# Mutations at the interface between a nanobody and the ribonuclease VapC

Target, the bacterial ribonuclease VapC: MILVDTSAWIEFLRDTGSPSCERVTELLGLEIATCDPVRMEVFAGARDEAHLRSLRGLLARATTLETSPTDYEDAAALYRGCRRGGETVRKLIDCLIAAHAIRAHIPLLQADANFDVLARHTPLMLDRV

Starting binder, a nanobody (VHH): EVQLQESGGGLVQAGGSLRLSCAASGRTSSIYAMGWFRQAPGKEREFVAEITLRRGITYYADSVKGRFTISRDNAKNTVYLQMNSLKPEDTAVYYCAADEDWYGDSIYWGQGTQVTVSS

Co-folded model of the target and the binder:
Amino acid sequence: MILVDTSAWIEFLRDTGSPSCERVTELLGLEIATCDPVRMEVFAGARDEAHLRSLRGLLARATTLETSPTDYEDAAALYRGCRRGGETVRKLIDCLIAAHAIRAHIPLLQADANFDVLARHTPLMLDRV
Amino acid sequence: EVQLQESGGGLVQAGGSLRLSCAASGRTSSIYAMGWFRQAPGKEREFVAEITLRRGITYYADSVKGRFTISRDNAKNTVYLQMNSLKPEDTAVYYCAADEDWYGDSIYWGQGTQVTVSS
């Protein structure tokens, strides 16, 4: 099972043909995970209510990892760990998404360099494409 | 640096059809999708339809689904909106749009073409 980050969903939804776009296409036939921070970021780009319903249907294919209060504290710790290693993840929400993947012991599919930083300084595993 | 030129608007009776065209020129390599929005007098601009340029994946607003069809000709950098079963409520200025970004921070707009549907 793989957690699909917002950046990978956006590559797929924009139909870019990138490695991440093609990897999401492959994963739609397999077990995938999502979480509410990813859902929030994807839904924020909806054009209207009909588009939002379509996006909701798409992400409903995934198993939703329930967010716990410990994920927020873990996200802060991940951020601080990167800072101690000399690198900064500018978006704390990326740390929150990484916390979900780490707690679930599953790889994260992404198209955002912030997760390369996280993988260098934390237990985060990446689904390499 | 992307320019969009709409054409095909006009006056049509209810139940009739029109086909809009939008040709893109300039630095089009960054564009992932093209589509149409419309704005009636005194109303906010609303989404109508969108198509992705690589595989032609389409999205429609509920108000036009089943009546309008968006399509593309990548050789001409052109998208089309076939509008069938037109209603007076479809009367608006129709704007072509080209998207670079999921959140809409970088949308290119055409000048618009008037569609008027008489009862």
């Amino acid at each position: 099972m793989i957690l699909v980050d917002t950046s990978a969903w956006i590559e797929f939804l924009r139909d870019t043909g990138s490695p991440s776009c093609e990897r999401v296409t492959e994963l739609l036939g397999l077990e995938i995970a999502t979480c509410d921070p990813v859902r929030m970021e994807v839904f924020a780009g909806a054009r209207d209510e009909a588009h939002l319903r379509s996006l909701r249907g798409l992400l409903a294919r995934a198993t939703t990892l329930e967010t716990s209060p410990t994920d927020y504290e873990d996200a802060a710790a991940l951020y601080r760990g990167c800072r101690r290693g000399g690198e900064t993840v500018r978006k704390l929400i990326d740390c929150l998404i990484a916390a979900h993947a780490i707690r679930a012991h599953i790889p994260l599919l992404q198209a955002d360099a912030n997760f390369d930083v996280l993988a260098r300084h934390t237990p985060l595993m990446l689904d390499r494409v | 640096e992307v320019q969009l030129q709409e054409s095909g608007g006009g006056l049509v009776q209810a139940g009739g059809s029109l086909r809009l065209s939008c040709a893109a020129s300039g630095r089009t390599s960054s564009i992932y999708a093209m589509g149409w929005f419309r704005q009636a007098p005194g109303k906010e601009r609303e989404f109508v339809a969108e198509i992705t340029l690589r595989r032609g994946i389409t999205y429609y607003a509920d108000s036009v689904k089943g009546r309008f069809t968006i399509s593309r000709d990548n050789a001409k950098n052109t998208v089309y909106l076939q509008m069938n079963s037109l209603k007076p409520e479809d009367t608006a200025v129709y704007y072509c749009a080209a998207d670079e970004d999921w959140y809409g921070d970088s949308i290119y707009w055409g000048q618009g073409t008037q569609v008027t549907v008489s009862s």

The site spanned several target helices and the loops bearing Asp15 and Arg47. The binder's CDR2 gathered around target Asp15, while CDR3 set aromatic rings against a helical surface that included target Ile10, Leu13 and Gly45. Binder Phe47 and Glu50 met target Arg47, and binder Asp62 paired with target Arg53.

All structures and outcomes were computational predictions, untested by experiment. Residues are numbered sequentially along each chain, without an antibody scheme. Every mutation was in the binder, and each mutant was built on the best design so far.

## Mutant 1

Tyr59, which lay against target His51 from CDR2, was changed to Ser. Predicted affinity rose, and the mutation was carried forward. Ser59 only grazed target Arg47, and binder Asp99 lost its salt bridge to that arginine. These contacts did not explain the gain.

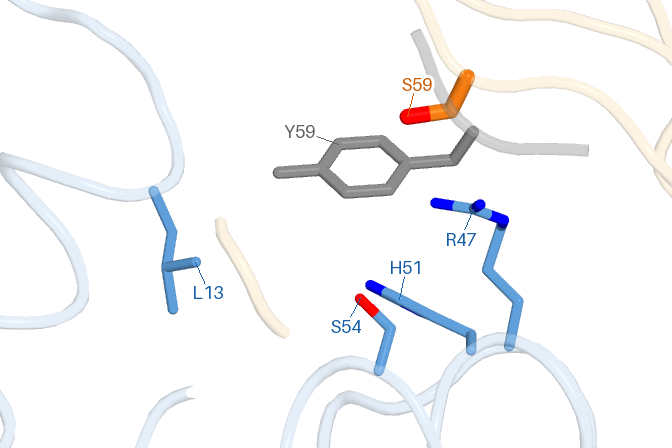
Tyr59 to Ser near target Arg47 and His51, with the old side chain gray, the new one orange and target residues blue. Throughout, dashed lines are the polar contacts of just the one model drawn; the text counts only contacts that most of the models share.

## Mutant 2

The mutation Trp102 to Ile replaced a CDR3 ring that touched target Ile10, Leu13, Gly45, His51 and Leu55 and hydrogen-bonded to the Val42 backbone. The mutant scored far below the best design so far. It could not be placed reliably, probably because isoleucine, although hydrophobic, lacks both a broad ring and a side-chain hydrogen-bond donor.

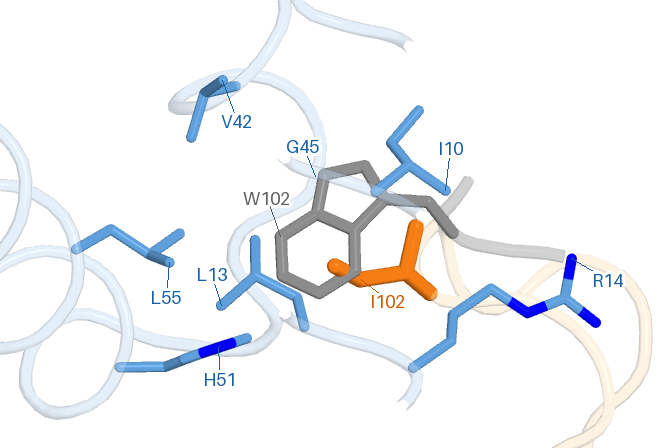
Trp102 to Ile, with target Ile10, Leu13 and Val42.

## Mutant 3

Tyr32 to Phe was paired with Arg54 to Gly. In CDR1, Tyr32 had contacted target Arg14 and Thr16; in CDR2, Arg54 had formed salt bridges with target Asp15 and Glu22. The predicted effect was strongly negative. No dependable binding mode emerged, plausibly through loss of the salt bridges, although neither mutation was tested alone.

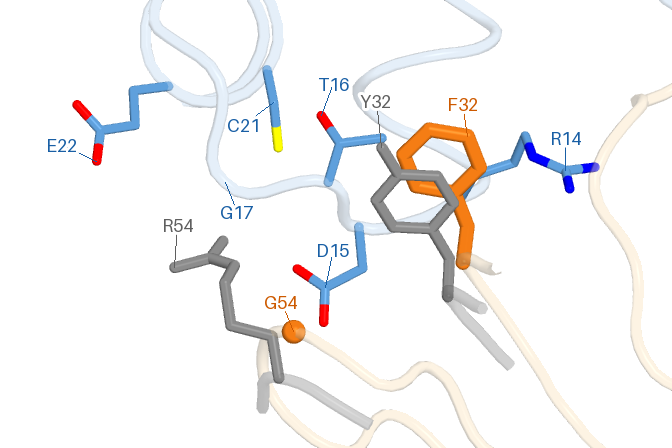
Arg54 to Gly and Tyr32 to Phe, with target Arg14, Asp15 and Glu22.

## Mutant 4

Arg55 to Asn altered a CDR2 residue that held target Asp15 through a salt bridge and a backbone hydrogen bond. Predicted affinity fell sharply. Asn55 kept the backbone bond and added a side-chain one, but the salt bridge vanished, as did binder Arg54's bond to the Asp15 backbone. Neutral hydrogen bonding apparently could not replace positive charge here.

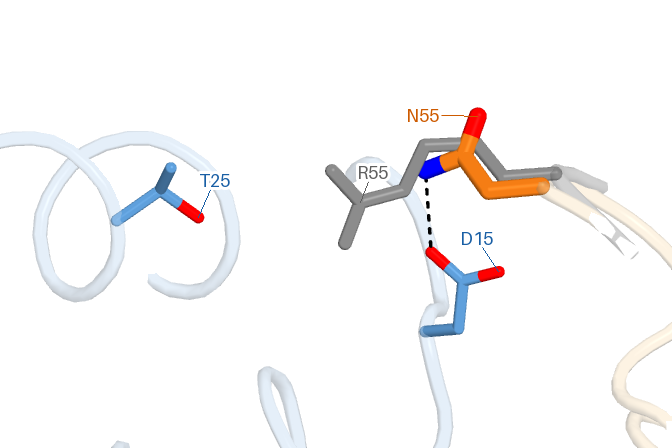
Arg55 to Asn, with target Asp15 and Thr25.

## Mutant 5

This mutant combined Tyr32 to Phe, Ala33 to Val and Arg54 to Asp. Unlike the other two, Ala33 in CDR1 had made no lasting target contact. Together, the mutations were predicted to destabilize the complex greatly. The pose was uncertain, but Asp54 would probably repel the target acids that arginine had paired with.

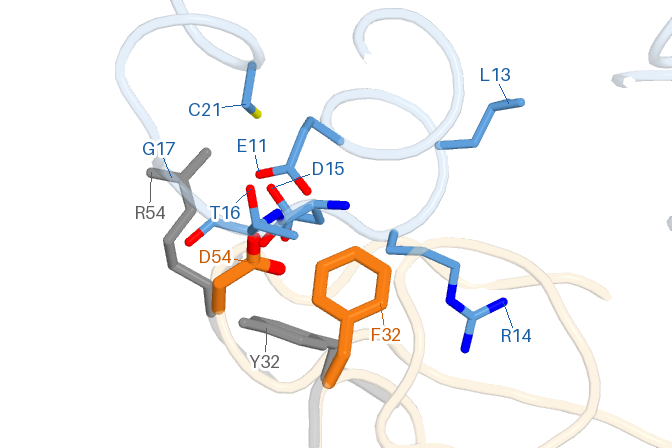
Arg54 to Asp and Tyr32 to Phe, laid onto the earlier pose near target Arg14 and Asp15.

## Mutant 6

Tyr32 to Asp removed the ring beside target Arg14 and Thr16. Predicted affinity was essentially unchanged, and Tyr32 was retained. Asp32 still touched Arg14, and binder Ser59 gained a hydrogen bond to target Arg47. The ring thus seemed dispensable, pointing to Arg54 as the likelier source of the losses in mutants 3 and 5.

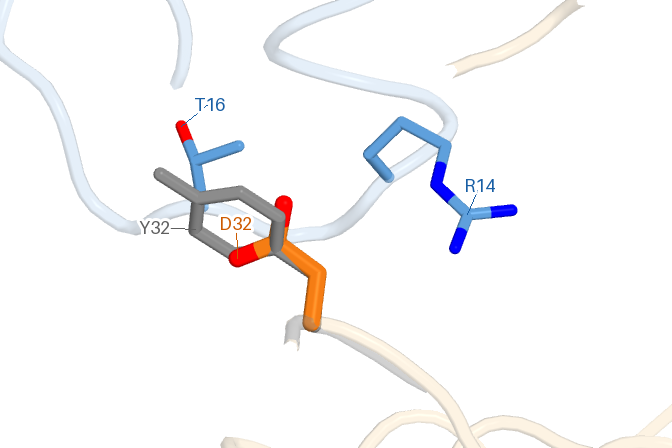
Tyr32 to Asp, with target Arg14 and Thr16.

## Mutant 7

Tyr32 to Met and Arg54 to Thr changed two side chains lining the target stretch from Arg14 to Gly17. The pair scored far below the best design so far. No convincing complex was obtained, perhaps because short, neutral threonine could not bridge target Asp15 and Glu22.

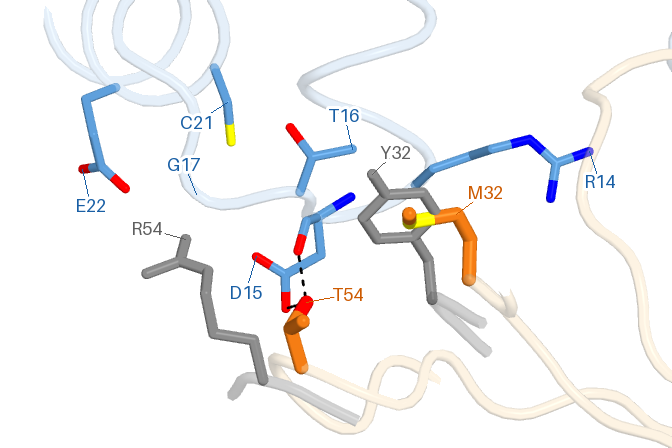
Arg54 to Thr and Tyr32 to Met, with target Arg14, Asp15 and Glu22.

## Mutant 8

Arg54 to Asp and Arg55 to Gln replaced both salt-bridge partners of target Asp15, while Asp99 to Phe changed a CDR3 residue that brushed target Arg14. Predicted affinity fell steeply. The binder found no settled position, likely because a positive patch facing target acids had turned negative, although Phe99 may have contributed.

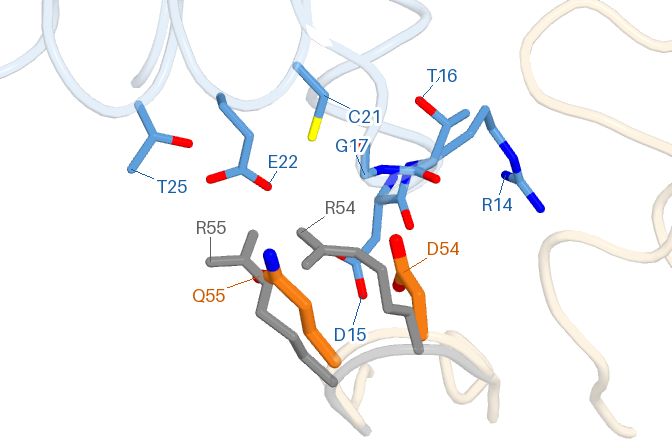
Arg54 to Asp and Arg55 to Gln, laid onto the earlier pose near target Asp15 and Glu22.

## Mutant 9

Ile31 to Thr, at a CDR1 position without steady contacts, accompanied Trp102 to Tyr, against the target's helical surface. The predicted effect was positive, and both were kept. Thr31 stayed clear of the target. Tyr102 gave up target His51 and Leu55 but preserved the other contacts, including the hydrogen bond, and now nestled against target Val42. The smaller ring may have fitted more closely.

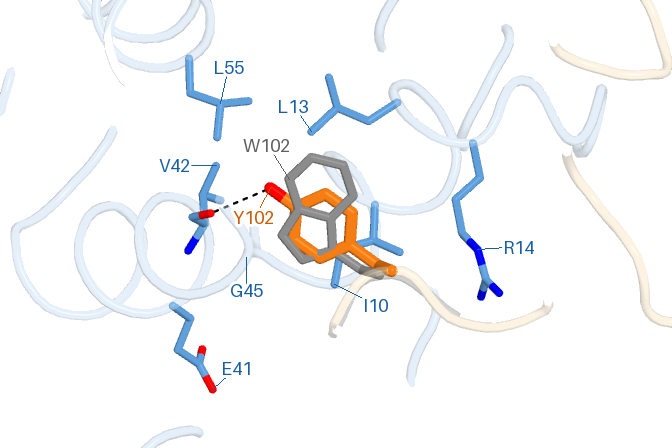
Trp102 to Tyr, with target Ile10, Leu13, Val42 and Gly45.

## Mutant 10

Arg55 to Ser, Glu100 to Phe and Tyr102 to Phe altered residues bonded to target Asp15, Arg14 and Val42, respectively. This combination scored far below the best design so far. Ser55 hydrogen-bonded to Asp15 without a salt bridge, and Phe100 lost the backbone bond to Arg14. Phe102 kept its packing but lacked the hydroxyl for Val42. Any of these polar losses could have mattered.

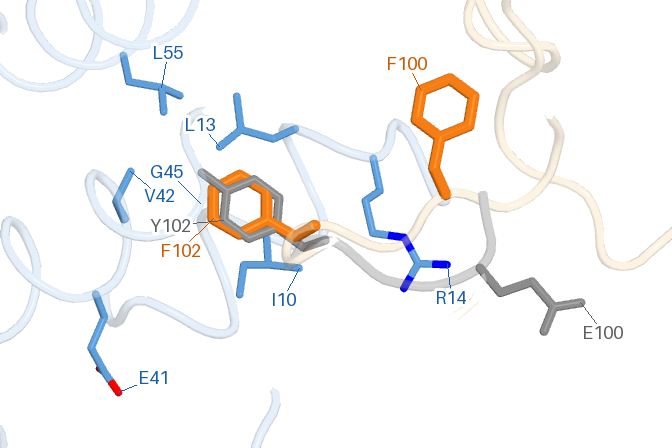
Tyr102 to Phe and Glu100 to Phe, with target Arg14 and Val42.

## Mutant 11

Tyr102 to Trp restored the original ring at the position bonded to target Val42, leaving Thr31 in place. Predicted affinity fell, so tyrosine stayed. Trp102 kept the hydrogen bond and regained target His51 and Leu55, but lost the packing against Val42. This isolated a benefit of tyrosine and suggested that fit counted for more than reach.

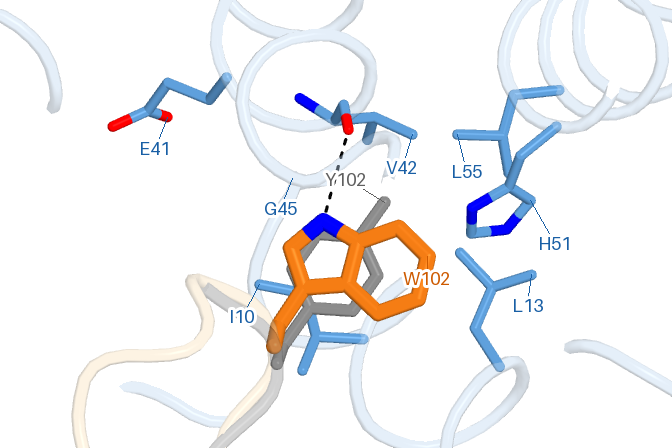
Tyr102 to Trp, with target Val42, His51 and Leu55.

## Mutant 12

Tyr103 to Leu replaced the neighboring CDR3 ring, which rested on target Ile10, Glu41, Ala44 and Gly45 and hydrogen-bonded to the Glu41 backbone. The mutation was predicted to destabilize the complex severely. Leu103 touched only Ala44, suggesting that the position needed tyrosine's long ring, its hydroxyl or both.

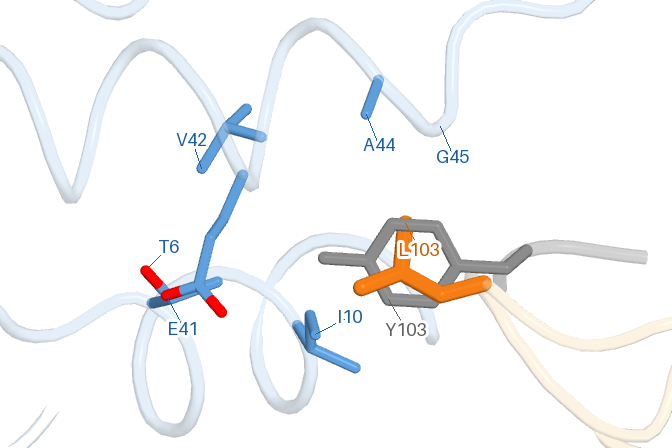
Tyr103 to Leu, with target Ile10, Glu41 and Ala44.

## Mutant 13

Tyr32 to Trp, Glu50 to Lys and Tyr103 to His came together. Glu50 in CDR2 had formed a salt bridge with target Arg47, while the tyrosines met target Arg14 and Glu41, respectively. The predicted effect was large and negative. The binder's placement was unresolved; repulsion between Lys50 and Arg47 and the shorter ring at 103 were both plausible causes.

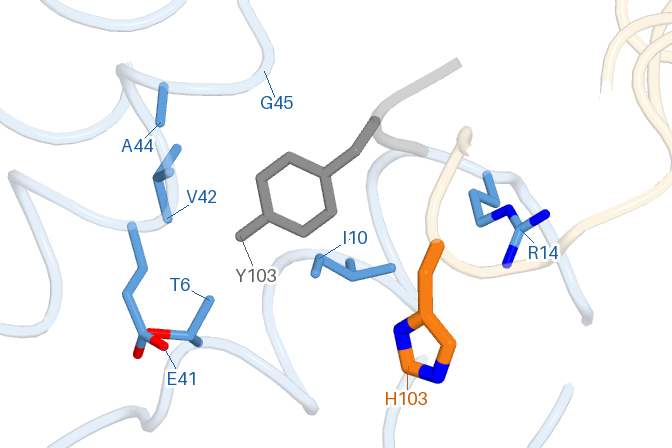
Tyr103 to His, laid onto the earlier pose near target Ile10 and Glu41.

## Mutant 14

The mutations were Thr52 to Asp, Ser59 to Ala and Asp101 to Gly. Thr52 in CDR2 had hydrogen-bonded to target Asp15, whereas Ser59 and Asp101 only skimmed target Arg47 and Arg14. Predicted affinity fell greatly, and no trustworthy pose remained. Asp52 may have repelled Asp15, and glycine may have loosened CDR3.

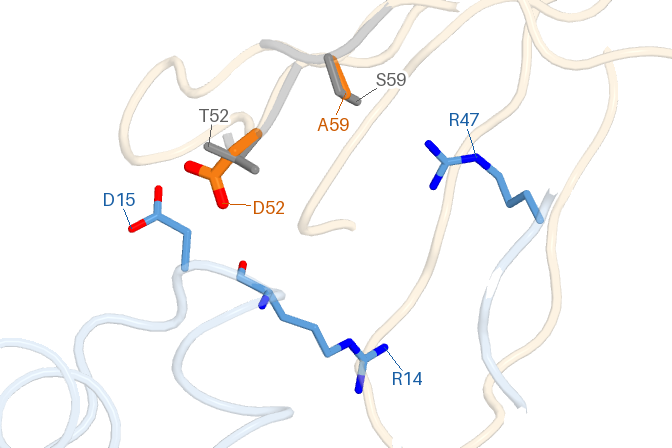
Thr52 to Asp and Ser59 to Ala, laid onto the earlier pose near target Asp15 and Arg47.

## Mutant 15

Asp99 to Pro, Asp105 to Glu and Ile107 to Ala changed CDR3 residues that by then had no persistent target contacts. The mutant scored above the best design so far and replaced it. Of the new residues, only Pro99 reached the target, lightly, at Arg14. Binder Ser59 gained a hydrogen bond to target Arg47, binder Ile57 left target Asp15, and binder Lys65 approached the like-charged target Arg53. Proline may have stiffened the loop, but no single mutation could be credited.

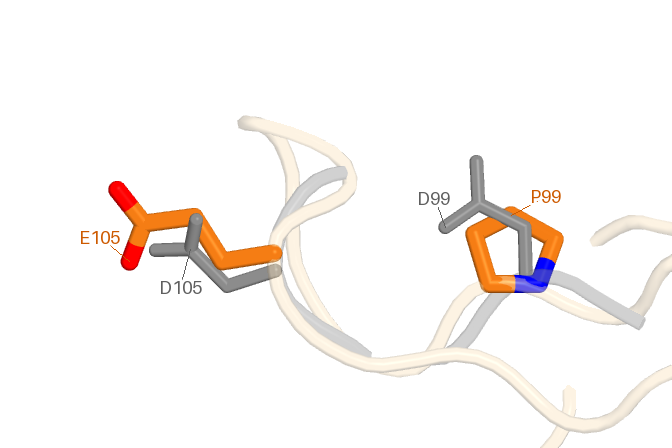
Asp99 to Pro and Asp105 to Glu, with no target residue close enough to draw.

## Mutant 16

Tyr32 to Arg, Thr52 to Arg and Tyr102 to Glu put charges at positions touching target Arg14, Asp15 and Val42, respectively. A strongly negative predicted effect followed. The complex could not be modelled with confidence. Glutamate probably suited the hydrophobic surface poorly, and the arginines may have crowded the target loop.

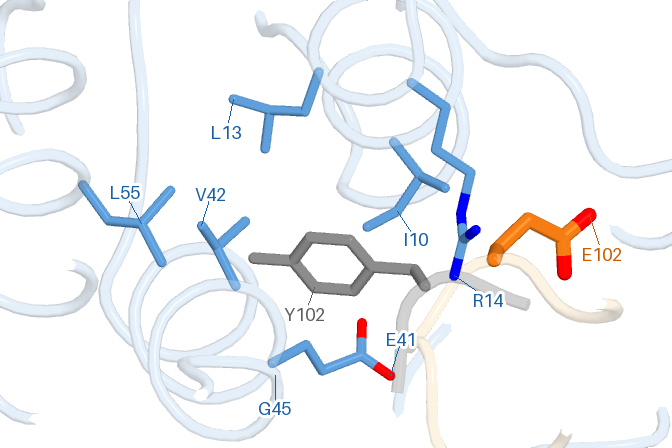
Tyr102 to Glu, with target Ile10, Leu13 and Val42.

## Mutant 17

Tyr102 to Phe and Tyr103 to Ser changed the rings bonded to the target backbone at Val42 and Glu41. The result scored far below the best design so far. Both new residues lost their former contacts and instead hydrogen-bonded through their backbones to target Arg14, while binder Ser59 lost its bond to target Arg47. Without the tyrosines, CDR3 appeared to slip from its seat.

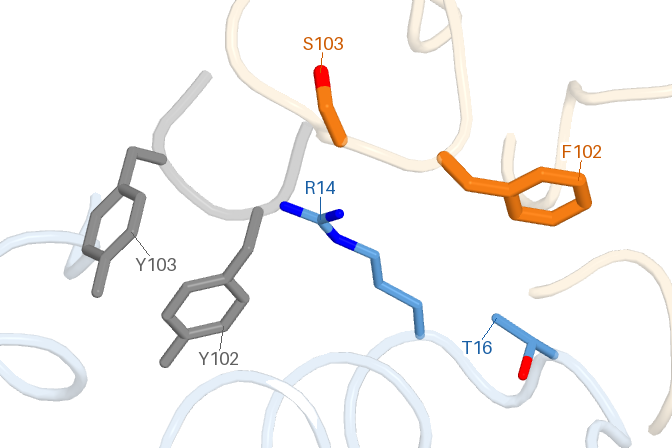
Tyr102 to Phe and Tyr103 to Ser near target Arg14 and Thr16, with the old binder laid onto the new pose.

## Mutant 18

Thr31 to Ile reverted a CDR1 residue that had no stable target contact. The predicted effect was about neutral, and Thr31 remained. Ile31 also stayed out of the interface, supporting Tyr102 as the source of the gain in mutant 9.

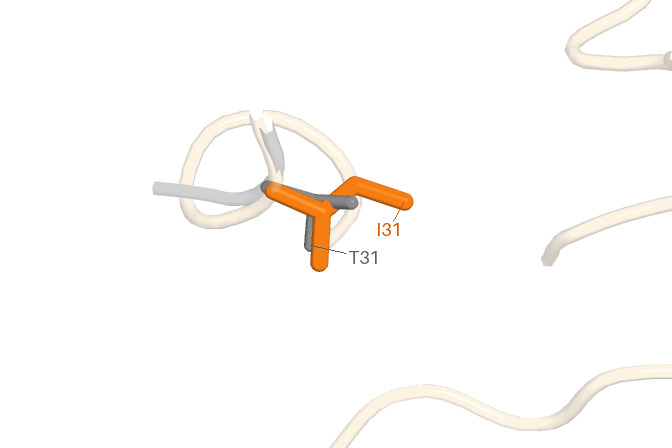
Thr31 to Ile, with no target residue close enough to draw.

## The final design and the target's preferences

The best design overall was mutant 15: EVQLQESGGGLVQAGGSLRLSCAASGRTSSTYAMGWFRQAPGKEREFVAEITLRRGITSYADSVKGRFTISRDNAKNTVYLQMNSLKPEDTAVYYCAAPEDYYGESAYWGQGTQVTVSS

It carried Ile31 to Thr, Tyr59 to Ser, Asp99 to Pro, Trp102 to Tyr, Asp105 to Glu and Ile107 to Ala. It scored far above the starting design, and its interface was predicted with confidence.

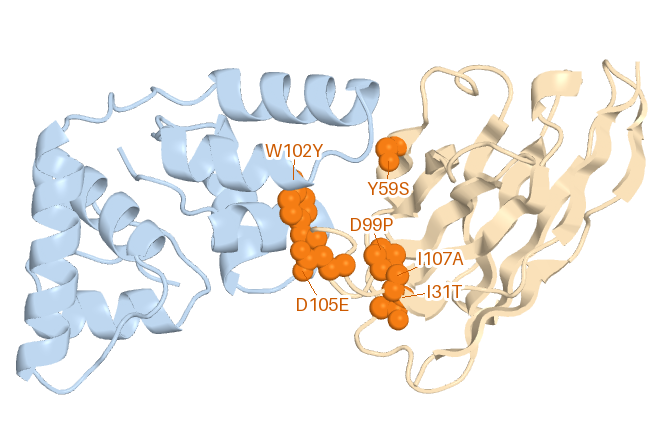
The final complex, with the target pale blue, the binder pale orange and side chains that differ from the start as orange spheres.

The predictions favored two main anchors. In CDR3, tyrosines at 102 and 103 covered the target's helical surface and hydrogen-bonded to its backbone. In CDR2, arginines at 54 and 55, supported by Thr52, complemented the acidic patch of target Asp15 and Glu22. Near target Arg47, the favored binder had a small Ser59 and an acidic Glu50. The evidence for positions 50, 52 and 54 came only from combined mutations.

Binder positions 31 and 32 tolerated the single changes tried, and 99, 105 and 107 offered room for improvement as a group. The predictions argued against removing the CDR2 arginines, placing acids beside target Asp15 or a positive charge at binder position 50, and trading either CDR3 tyrosine for a side chain without an aromatic ring or a hydrogen-bond donor.